# Reviewing a helical minibinder against a Brassica SPX domain

The target is an SPX domain-containing protein from Brassica, and the sequence used here may be just one domain of it.

Target sequence: MMKKKVKQYGEQIRGCSQHPRHVLKDFSRMLDTQIEKTVFFMLEQQGLLAGRLATLRETHDALRESYRDVGRDLLQLLVLVELNAISLRKILKKFDKRFGYRFADYYVKTRANHPYSQSPYNAWSSNRKAACYLSPCL

The site is mostly helical. It includes a nonpolar stretch around Val39, Phe40, Met42 and Leu43, the polar Gln46, and a leucine-rich surface from Leu74 to Leu78. Arg57, Arg64 and Tyr67 lie toward one end, with Pro115 and Tyr116 toward the other. The binder has 63 residues and meets the site with two helices.

Starting binder: NFFDPLIKALEKNREENKEIIESLKDKGISKEDKDKALEKALKSFKKIVKLIMKYFKEDKKKQ

Folding the sequences together gives this model.
């Protein structure tokens, strides 16, 4: 969806139907909206998983494997969030390559302390290693 | 229960996240304050993931 939007921006600029400044502003807003949607999803899923744990705690004979299932789902949620961050970085690079801009550096610098632009878990192998700790219990 | 400290941390995190969600829904919120709320949410999530990895590493050693 966002890759298709980058192509549409190129057509709008070539056809003189949009000023490049308006394209940059619209792109920035679209990126911010995607980050917000991902964070809202993450917060909602955390709440649901916390509720599952609270239910297990109140169930006297809850299986240890049921707790592991919740942990596994939380790690999968981390993987989803990290993949979304990688995808956004790729779209930023594609945008700059197509239009000759250095917007990716600007966008990341203005959000340098934002954890989404900094990824201490950006190594895919680290997330797979965490899933491996949970998988052998099946 | 071995997982009780983890459960308590997640319940506390859920309550804190409610405040972050309300901030992000505030249509009058400044962009700077919105970015701070997003940062807080992601940092809090990373802390929870680190805690879970610690517990499952400990759980595996006891097998």
């Amino acid at each position: 969806m966002m890759k298709k939007k980058v192509k549409q921006y190129g057509e709008q600029i070539r056809g003189c139907s949009q000023h490049p400044r308006h394209v940059l502003k619209d792109f920035s807003r679209m990126l911010d909206t995607q980050i917000e949607k991902t964070v809202f999803f993450m917060l909602e899923q955390q709440g649901l998983l916390a509720g599952r744990l609270a239910t297990l705690r109140e169930t006297h004979d809850a299986l240890r494997e049921s707790y592991r299932d919740v942990g596994r789902d939380l790690l999968q949620l981390l993987v989803l969030v990290e993949l979304n961050a990688i995808s956004l970085r790729k779209i930023l690079k594609k945008f700059d390559k197509r239009f000759g801009y250095r917007f990716a550096d600007y966008y990341v610098k203005t959000r340098a302390n934002h954890p989404y632009s900094q990824s201490p878990y950006n190594a895919w192998s680290s997330n797979r290693k965490a899933a491996c700790y949970l998988s052998p219990c099946l | 229960n071995f997982f009780d400290p983890l459960i308590k941390a997640l319940e506390k995190n859920r309550e804190e996240n409610k405040e972050i969600i309300e901030s992000l829904k505030d249509k009058g919120i400044s962009k700077e304050d919105k970015d701070k709320a997003l940062e807080k949410a992601l940092k809090s999530f990373k802390k929870i993931v680190k805690l879970i990895m610690k517990y499952f590493k400990e759980d595996k050693k006891k097998q």

All structures here are generated by a model, and all effects on binding are predicted from them rather than measured. Each mutant is made from, and compared with, the running best, which is initially the starting binder.

## Val49→Lys

By the model, Val49→Lys makes the binder less likely to bind. Valine, in helix 2, rests against the target's Leu78. Lysine keeps that contact but brings a charge to a nonpolar surface, which is probably the cost. Nearby, binder Phe45 loses touch with the target's Leu77.

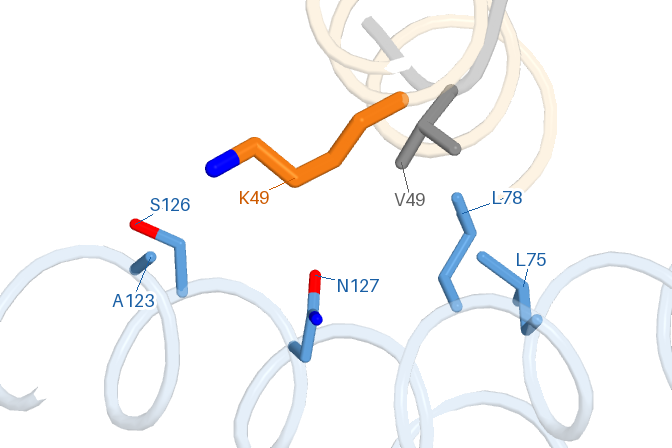
Val49→Lys near target Leu75, Leu78 and Asn127, with the old side chain gray, the new one orange and target residues blue. Here and below, any dashes link polar atoms that lie close in one sampled model; the description keeps to bonds found in a majority of the models.

## Ile7→Leu, Lys31→His, Leu38→Gln and Glu39→Trp

This mutant is predicted to be far less likely to bind, and the model cannot place it reliably. In the running best, Ile7 in helix 1 meets the target's Leu53, Arg57 and Tyr67. In helix 2, Lys31 pairs with target Asp32, Leu38 covers target Glu36 and Val39, and Glu39 touches target Asn113. A polar glutamine may suit Val39 poorly, but no single change can be blamed.

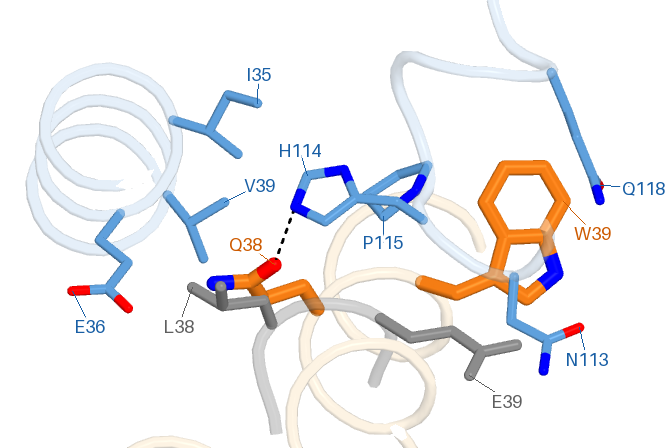
Leu38→Gln and Glu39→Trp beside target Glu36, Val39, Asn113 and Pro115.

## Leu42→His

Histidine at position 42 leaves the mutant less likely to bind in the model. The leucine, in helix 2, sits among the target's Val39, Met42, Pro115 and Tyr116, whereas histidine retains only Pro115. Its polar ring seems a poor match for this largely hydrophobic pocket.

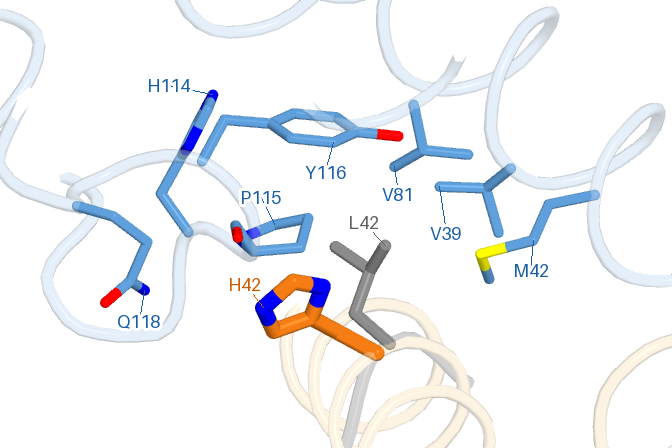
Leu42→His among target Val39, Met42, Pro115 and Tyr116.

## Phe3→Leu, Asn13→Ser, Lys25→Arg and Asp59→Thr

The predicted likelihood of binding falls steeply with these changes, and no dependable complex emerges. The original residues span the site: Phe3 lies against target Arg64 and Tyr67, Asn13 hydrogen-bonds to target Gln46, Lys25 leans on target Phe40, and Asp59 forms salt bridges with target Arg64 and Arg68. Threonine cannot supply that charge, though its share of the loss is unknown.

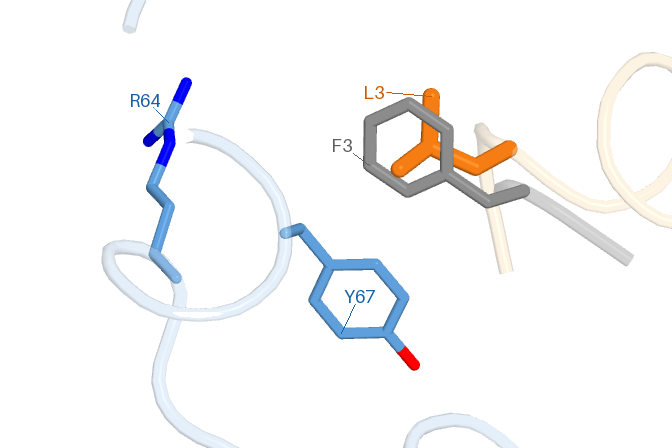
Phe3→Leu next to target Arg64 and Tyr67.

## Asn17→Trp, Leu42→Ala, Phe45→Gln and Gln63→Ala

The model rates this combination much less likely to bind and finds no trustworthy placement for it. Beforehand, Asn17 touches the target's Leu43 and the terminal Gln63 only grazes its Arg68. Leu42 occupies its pocket, while Phe45 reaches target Met42, Gln46, Leu77, Leu78 and Val81. Removing hydrophobic bulk from both of these helix 2 positions is a plausible cause, although the bulky new tryptophan could also contribute.

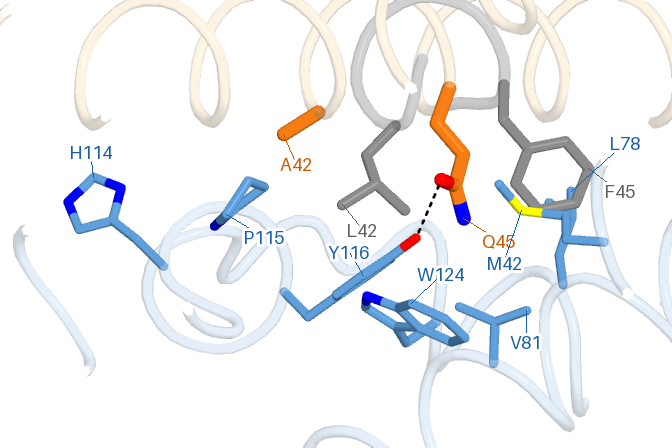
Phe45→Gln and Leu42→Ala facing target Met42, Leu78, Val81 and Tyr116.

## Ile48→Lys

With Ile48→Lys, the mutant is about as likely to bind as the running best, by the model. The isoleucine, in helix 2, only brushes the target's Gln46, and lysine makes no lasting contact. This marginal position appears able to take a charge, unlike its neighbor at 49. The change is not kept.

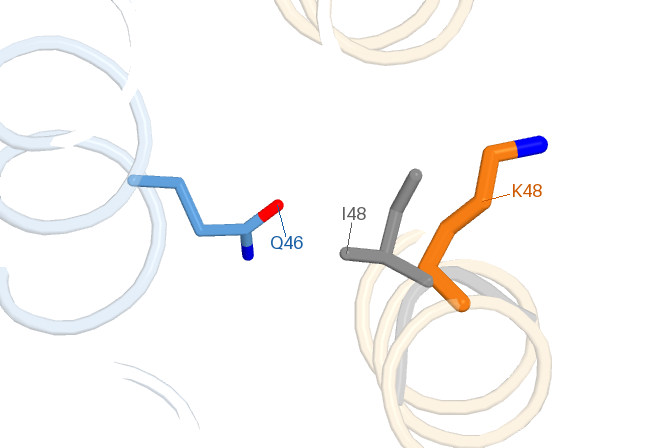
Ile48→Lys near target Gln46.

## Lys43→Leu

Lys43→Leu leaves the modelled likelihood of binding essentially unchanged. Neither side chain at this helix 2 position holds a contact with the target, so the added hydrophobicity presumably has nothing to work against. The running best keeps its lysine.

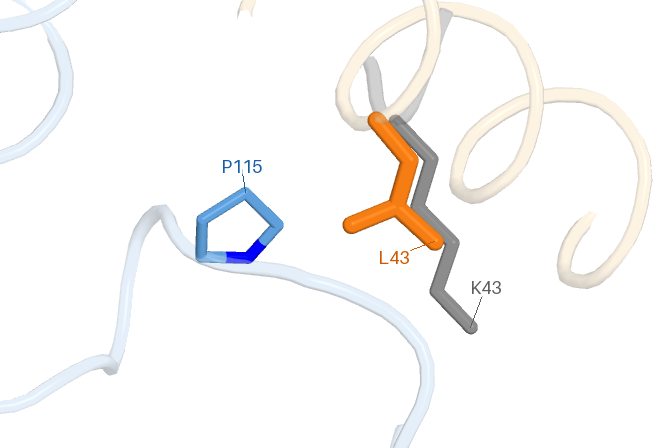
Lys43→Leu, with target Pro115 drawn.

## Asn13→Leu

The Asn13→Leu mutant comes out of the model less likely to bind. Asparagine, in helix 1, hydrogen-bonds to the target's Gln46, while leucine cannot do so and finds no other partner. Binder Phe45 also loses its contact with Gln46. The polar pairing probably helps to seat the binder in the middle of the site.

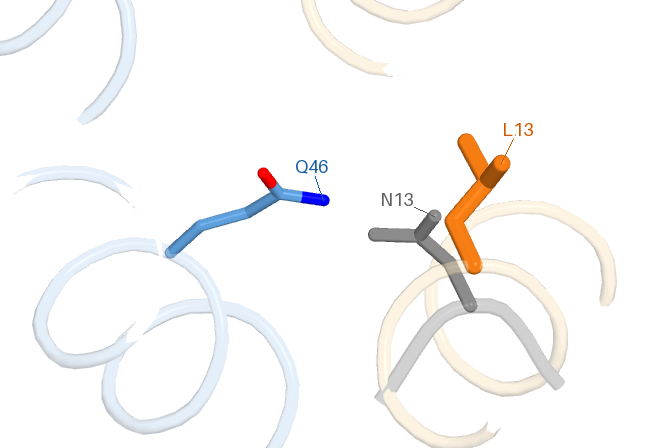
Asn13→Leu opposite target Gln46.

## Phe45→Ile

Binding is predicted to be less likely with isoleucine at position 45. The phenylalanine ring extends from the target's Met42 and Gln46 across to Leu77, Leu78 and Val81, whereas isoleucine touches only target Met42 and Leu43. Both side chains are hydrophobic, so the difference probably lies in the ring's reach and shape.

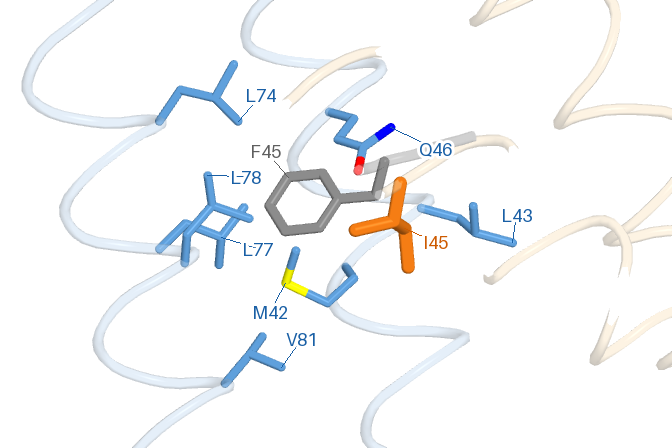
Phe45→Ile among target Met42, Leu43, Leu77, Leu78 and Val81.

## Leu24→His

On its own, Leu24→His makes the binder far less likely to bind, according to the model. The leucine, late in helix 1, lies against the target's Phe40. The mutant cannot be positioned with any certainty, so its contacts are unknown. A polar ring may disrupt this hydrophobic contact or the packing between the binder's own helices.

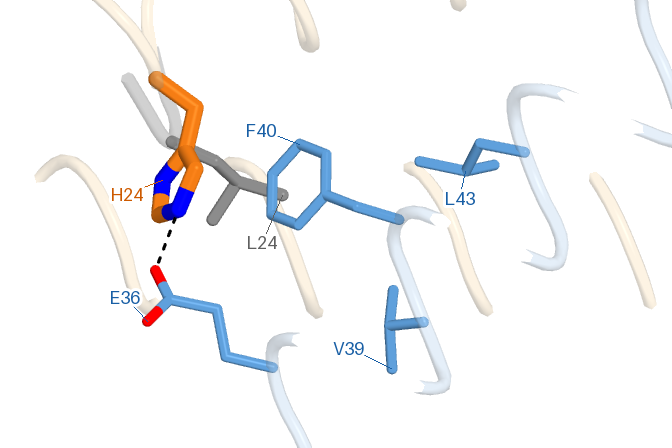
Leu24→His near target Val39, Phe40 and Leu43.

## Ile21→Val, Lys50→Val, Phe56→Trp and Asp59→Gln

Together these give a mutant that the model considers much less likely to bind. Position 21 trades the target's Leu43 for its Phe40, and position 50 stays out of contact. Trp56 keeps target Gly71 but exchanges Arg68 for Tyr133 and Leu134. Gln59 still touches target Arg64, without aspartate's salt bridges, and binder Asn13 loses its hydrogen bond. The lost polar pairings may matter, but their effect cannot be separated from the rest.

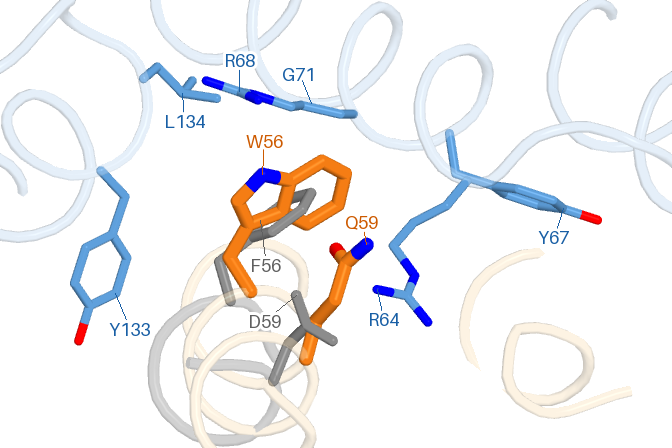
Phe56→Trp and Asp59→Gln near target Arg64, Arg68, Gly71 and Tyr133.

## Phe3→Tyr, Ile48→Val, Ile52→Met and Lys60→Ala

This mutant is more likely to bind, by the model, and becomes the running best with all four changes. Tyr3 stays against the target's Tyr67 but leaves Arg64. Val48 skims target Gln46, and Met52 meets target Leu74, much as the isoleucines do. Ala60 settles against target Tyr133, which lysine only grazes.

Elsewhere, binder Arg14 gains a hydrogen bond to the backbone of target Gly47 and binder Ile7 reaches target Ala54, while binder Asp59 loses its salt bridge to target Arg68. The gain may reflect a small reseating of the helices, and no one change can take the credit.

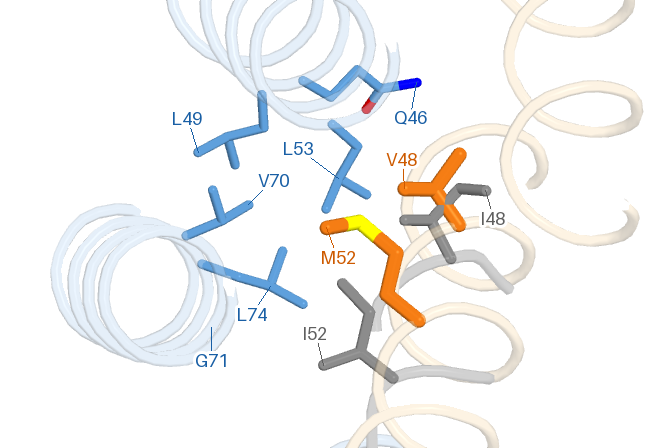
Ile52→Met and Ile48→Val near target Gln46, Leu53, Val70 and Leu74.

## Leu42→Phe

Phenylalanine at position 42 makes binding more likely in the model, and this mutant becomes the running best. In the preceding design's complex, the leucine touches just the target's Pro115 and Gln118. Phenylalanine reaches target Ile35, Val39, Met42, Pro115 and Tyr116. Taken with the histidine result, this suggests that the pocket favors a large, nonpolar side chain and that a ring alone is not enough.

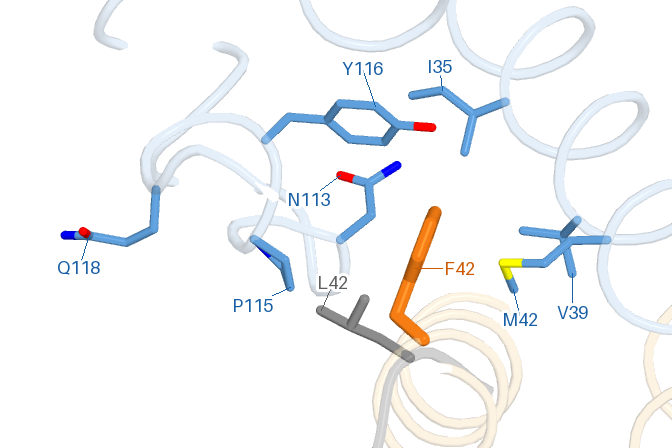
Leu42→Phe among target Ile35, Val39, Met42, Pro115 and Tyr116.

## Leu10→Met, Ile20→Leu, Ala41→Met and Ser44→Trp

The model judges this set far less likely to bind. Met10 adds the target's Leu53 to an existing contact with Ala50, and Met41 adds target Val39 to Leu43. However, Leu20 loses isoleucine's contact with target Leu43, and Trp44 finds no partner where serine brushes target Gln46. Binder Phe42 also loses target Val39, and binder Lys25 loses target Phe40. The extra bulk may shift the helices, though the responsible change is not isolated.

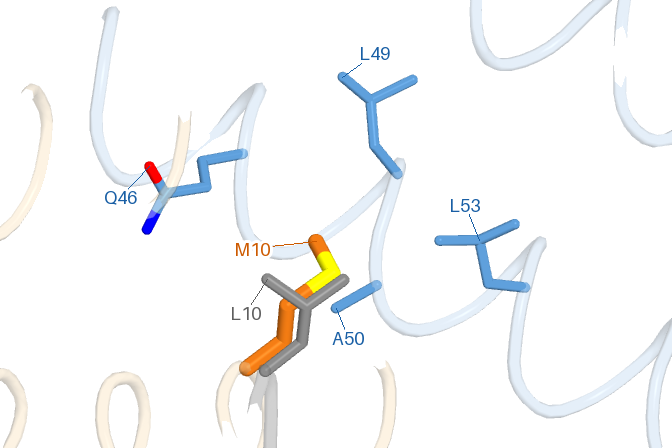
Leu10→Met near target Leu49, Ala50 and Leu53.

## Leu24→Met, Ser44→Asn, Phe56→Trp and Lys57→Asn

Binding becomes much less likely with these changes, as modelled. Met24 keeps the target's Phe40 and adds Glu36 and Val39. Trp56 leaves target Val70, keeps Gly71 and extends to Arg72, Leu75 and Tyr133. Neither new asparagine holds a contact, so Lys57's touch on target Ala130 is gone, and binder Asn13 loses its hydrogen bond as well. Tryptophan may crowd the surface at Gly71, but neither mutant containing it tests it alone.

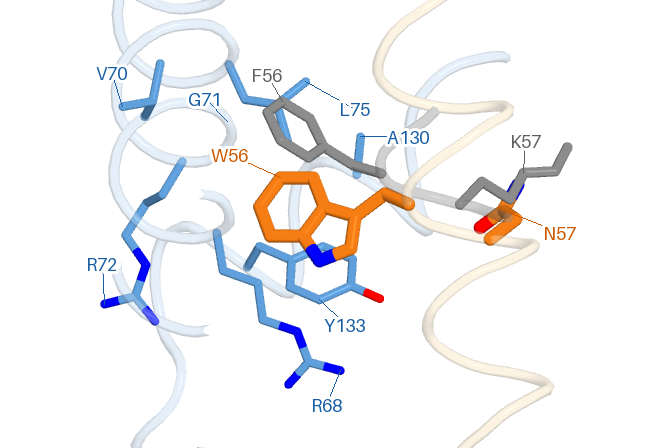
Phe56→Trp and Lys57→Asn near target Val70, Gly71, Leu75, Ala130 and Tyr133.

## Tyr3→Glu

Tyr3→Glu yields a binder that is less likely to bind, by the model. Tyrosine, at the start of helix 1, rests on the target's Tyr67, while glutamate makes no stable contact despite the target arginines in this region. Binder Arg14 also loses its hydrogen bond to the target backbone. An aromatic ring here seems to help hold the helix in place.

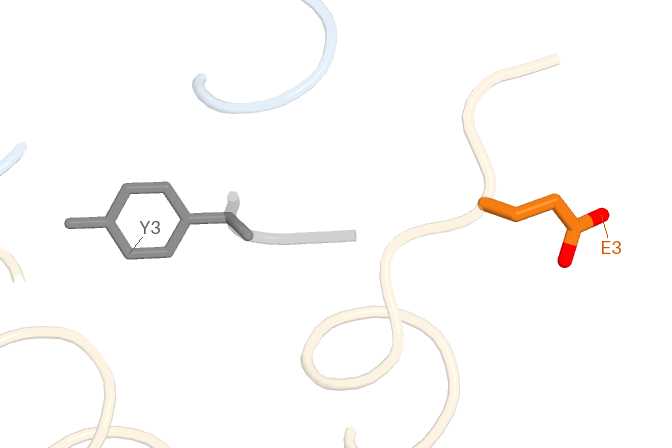
Tyr3→Glu with the old binder overlaid on the new pose, where no target residue is near enough to draw.

## Arg14→His, Lys34→Phe, Lys36→His and Phe56→Leu

The prediction for this mutant is that it is far less likely to bind. His14 still touches the target's Gly47, but lacks arginine's backbone hydrogen bond and its contact with target Ala50. Phe34 stays beside target Glu36 without lysine's salt bridge, and position 36 remains out of contact. Leu56 meets target Arg68 in place of Val70 and Gly71. Any of these losses could contribute.

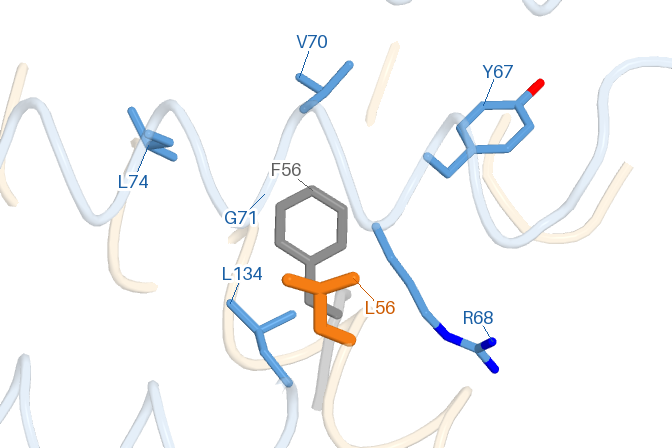
Phe56→Leu near target Arg68, Val70, Gly71 and Leu74.

## The resulting design

The best design overall carries Phe3→Tyr, Leu42→Phe, Ile48→Val, Ile52→Met and Lys60→Ala. It is predicted to be more likely to bind than the starting binder, and the model is confident in its interface.

Final binder: NFYDPLIKALEKNREENKEIIESLKDKGISKEDKDKALEKAFKSFKKVVKLMMKYFKEDAKKQ

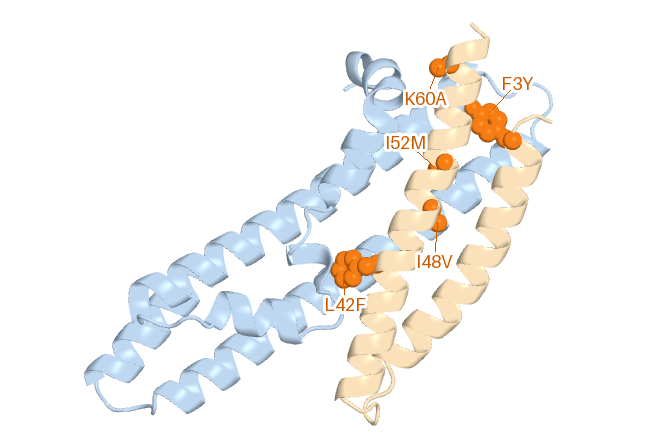
The whole final complex, with the target pale blue, the binder pale orange and side chains that differ from the start as orange spheres.

## What the predictions favor for this target

The predictions favor a hydrophobic core on helix 2. Binder position 42 does best with phenylalanine in the pocket formed by target Ile35, Val39, Met42, Pro115 and Tyr116. Position 45 prefers phenylalanine to isoleucine for reaching target Leu77, Leu78 and Val81, and position 49 prefers valine to lysine. Met52 and Met53 continue this face over target Leu74, though neither is tested alone.

On helix 1, the model favors an aromatic residue at position 3 against target Tyr67, asparagine at 13 to hydrogen-bond with target Gln46, and leucine at 24 against target Phe40. The evidence for keeping binder Arg14, Lys34, Phe56 and Asp59 is weaker, because they change only in combinations. Binder positions 43 and 48 tolerate the changes tried there alone, with no predicted gain.

The changes to avoid are polar or charged side chains at the hydrophobic contacts, a smaller residue at position 45, and a nonpolar one facing target Gln46 from position 13. Added bulk has individual support only at position 42, where there is a pocket to receive it.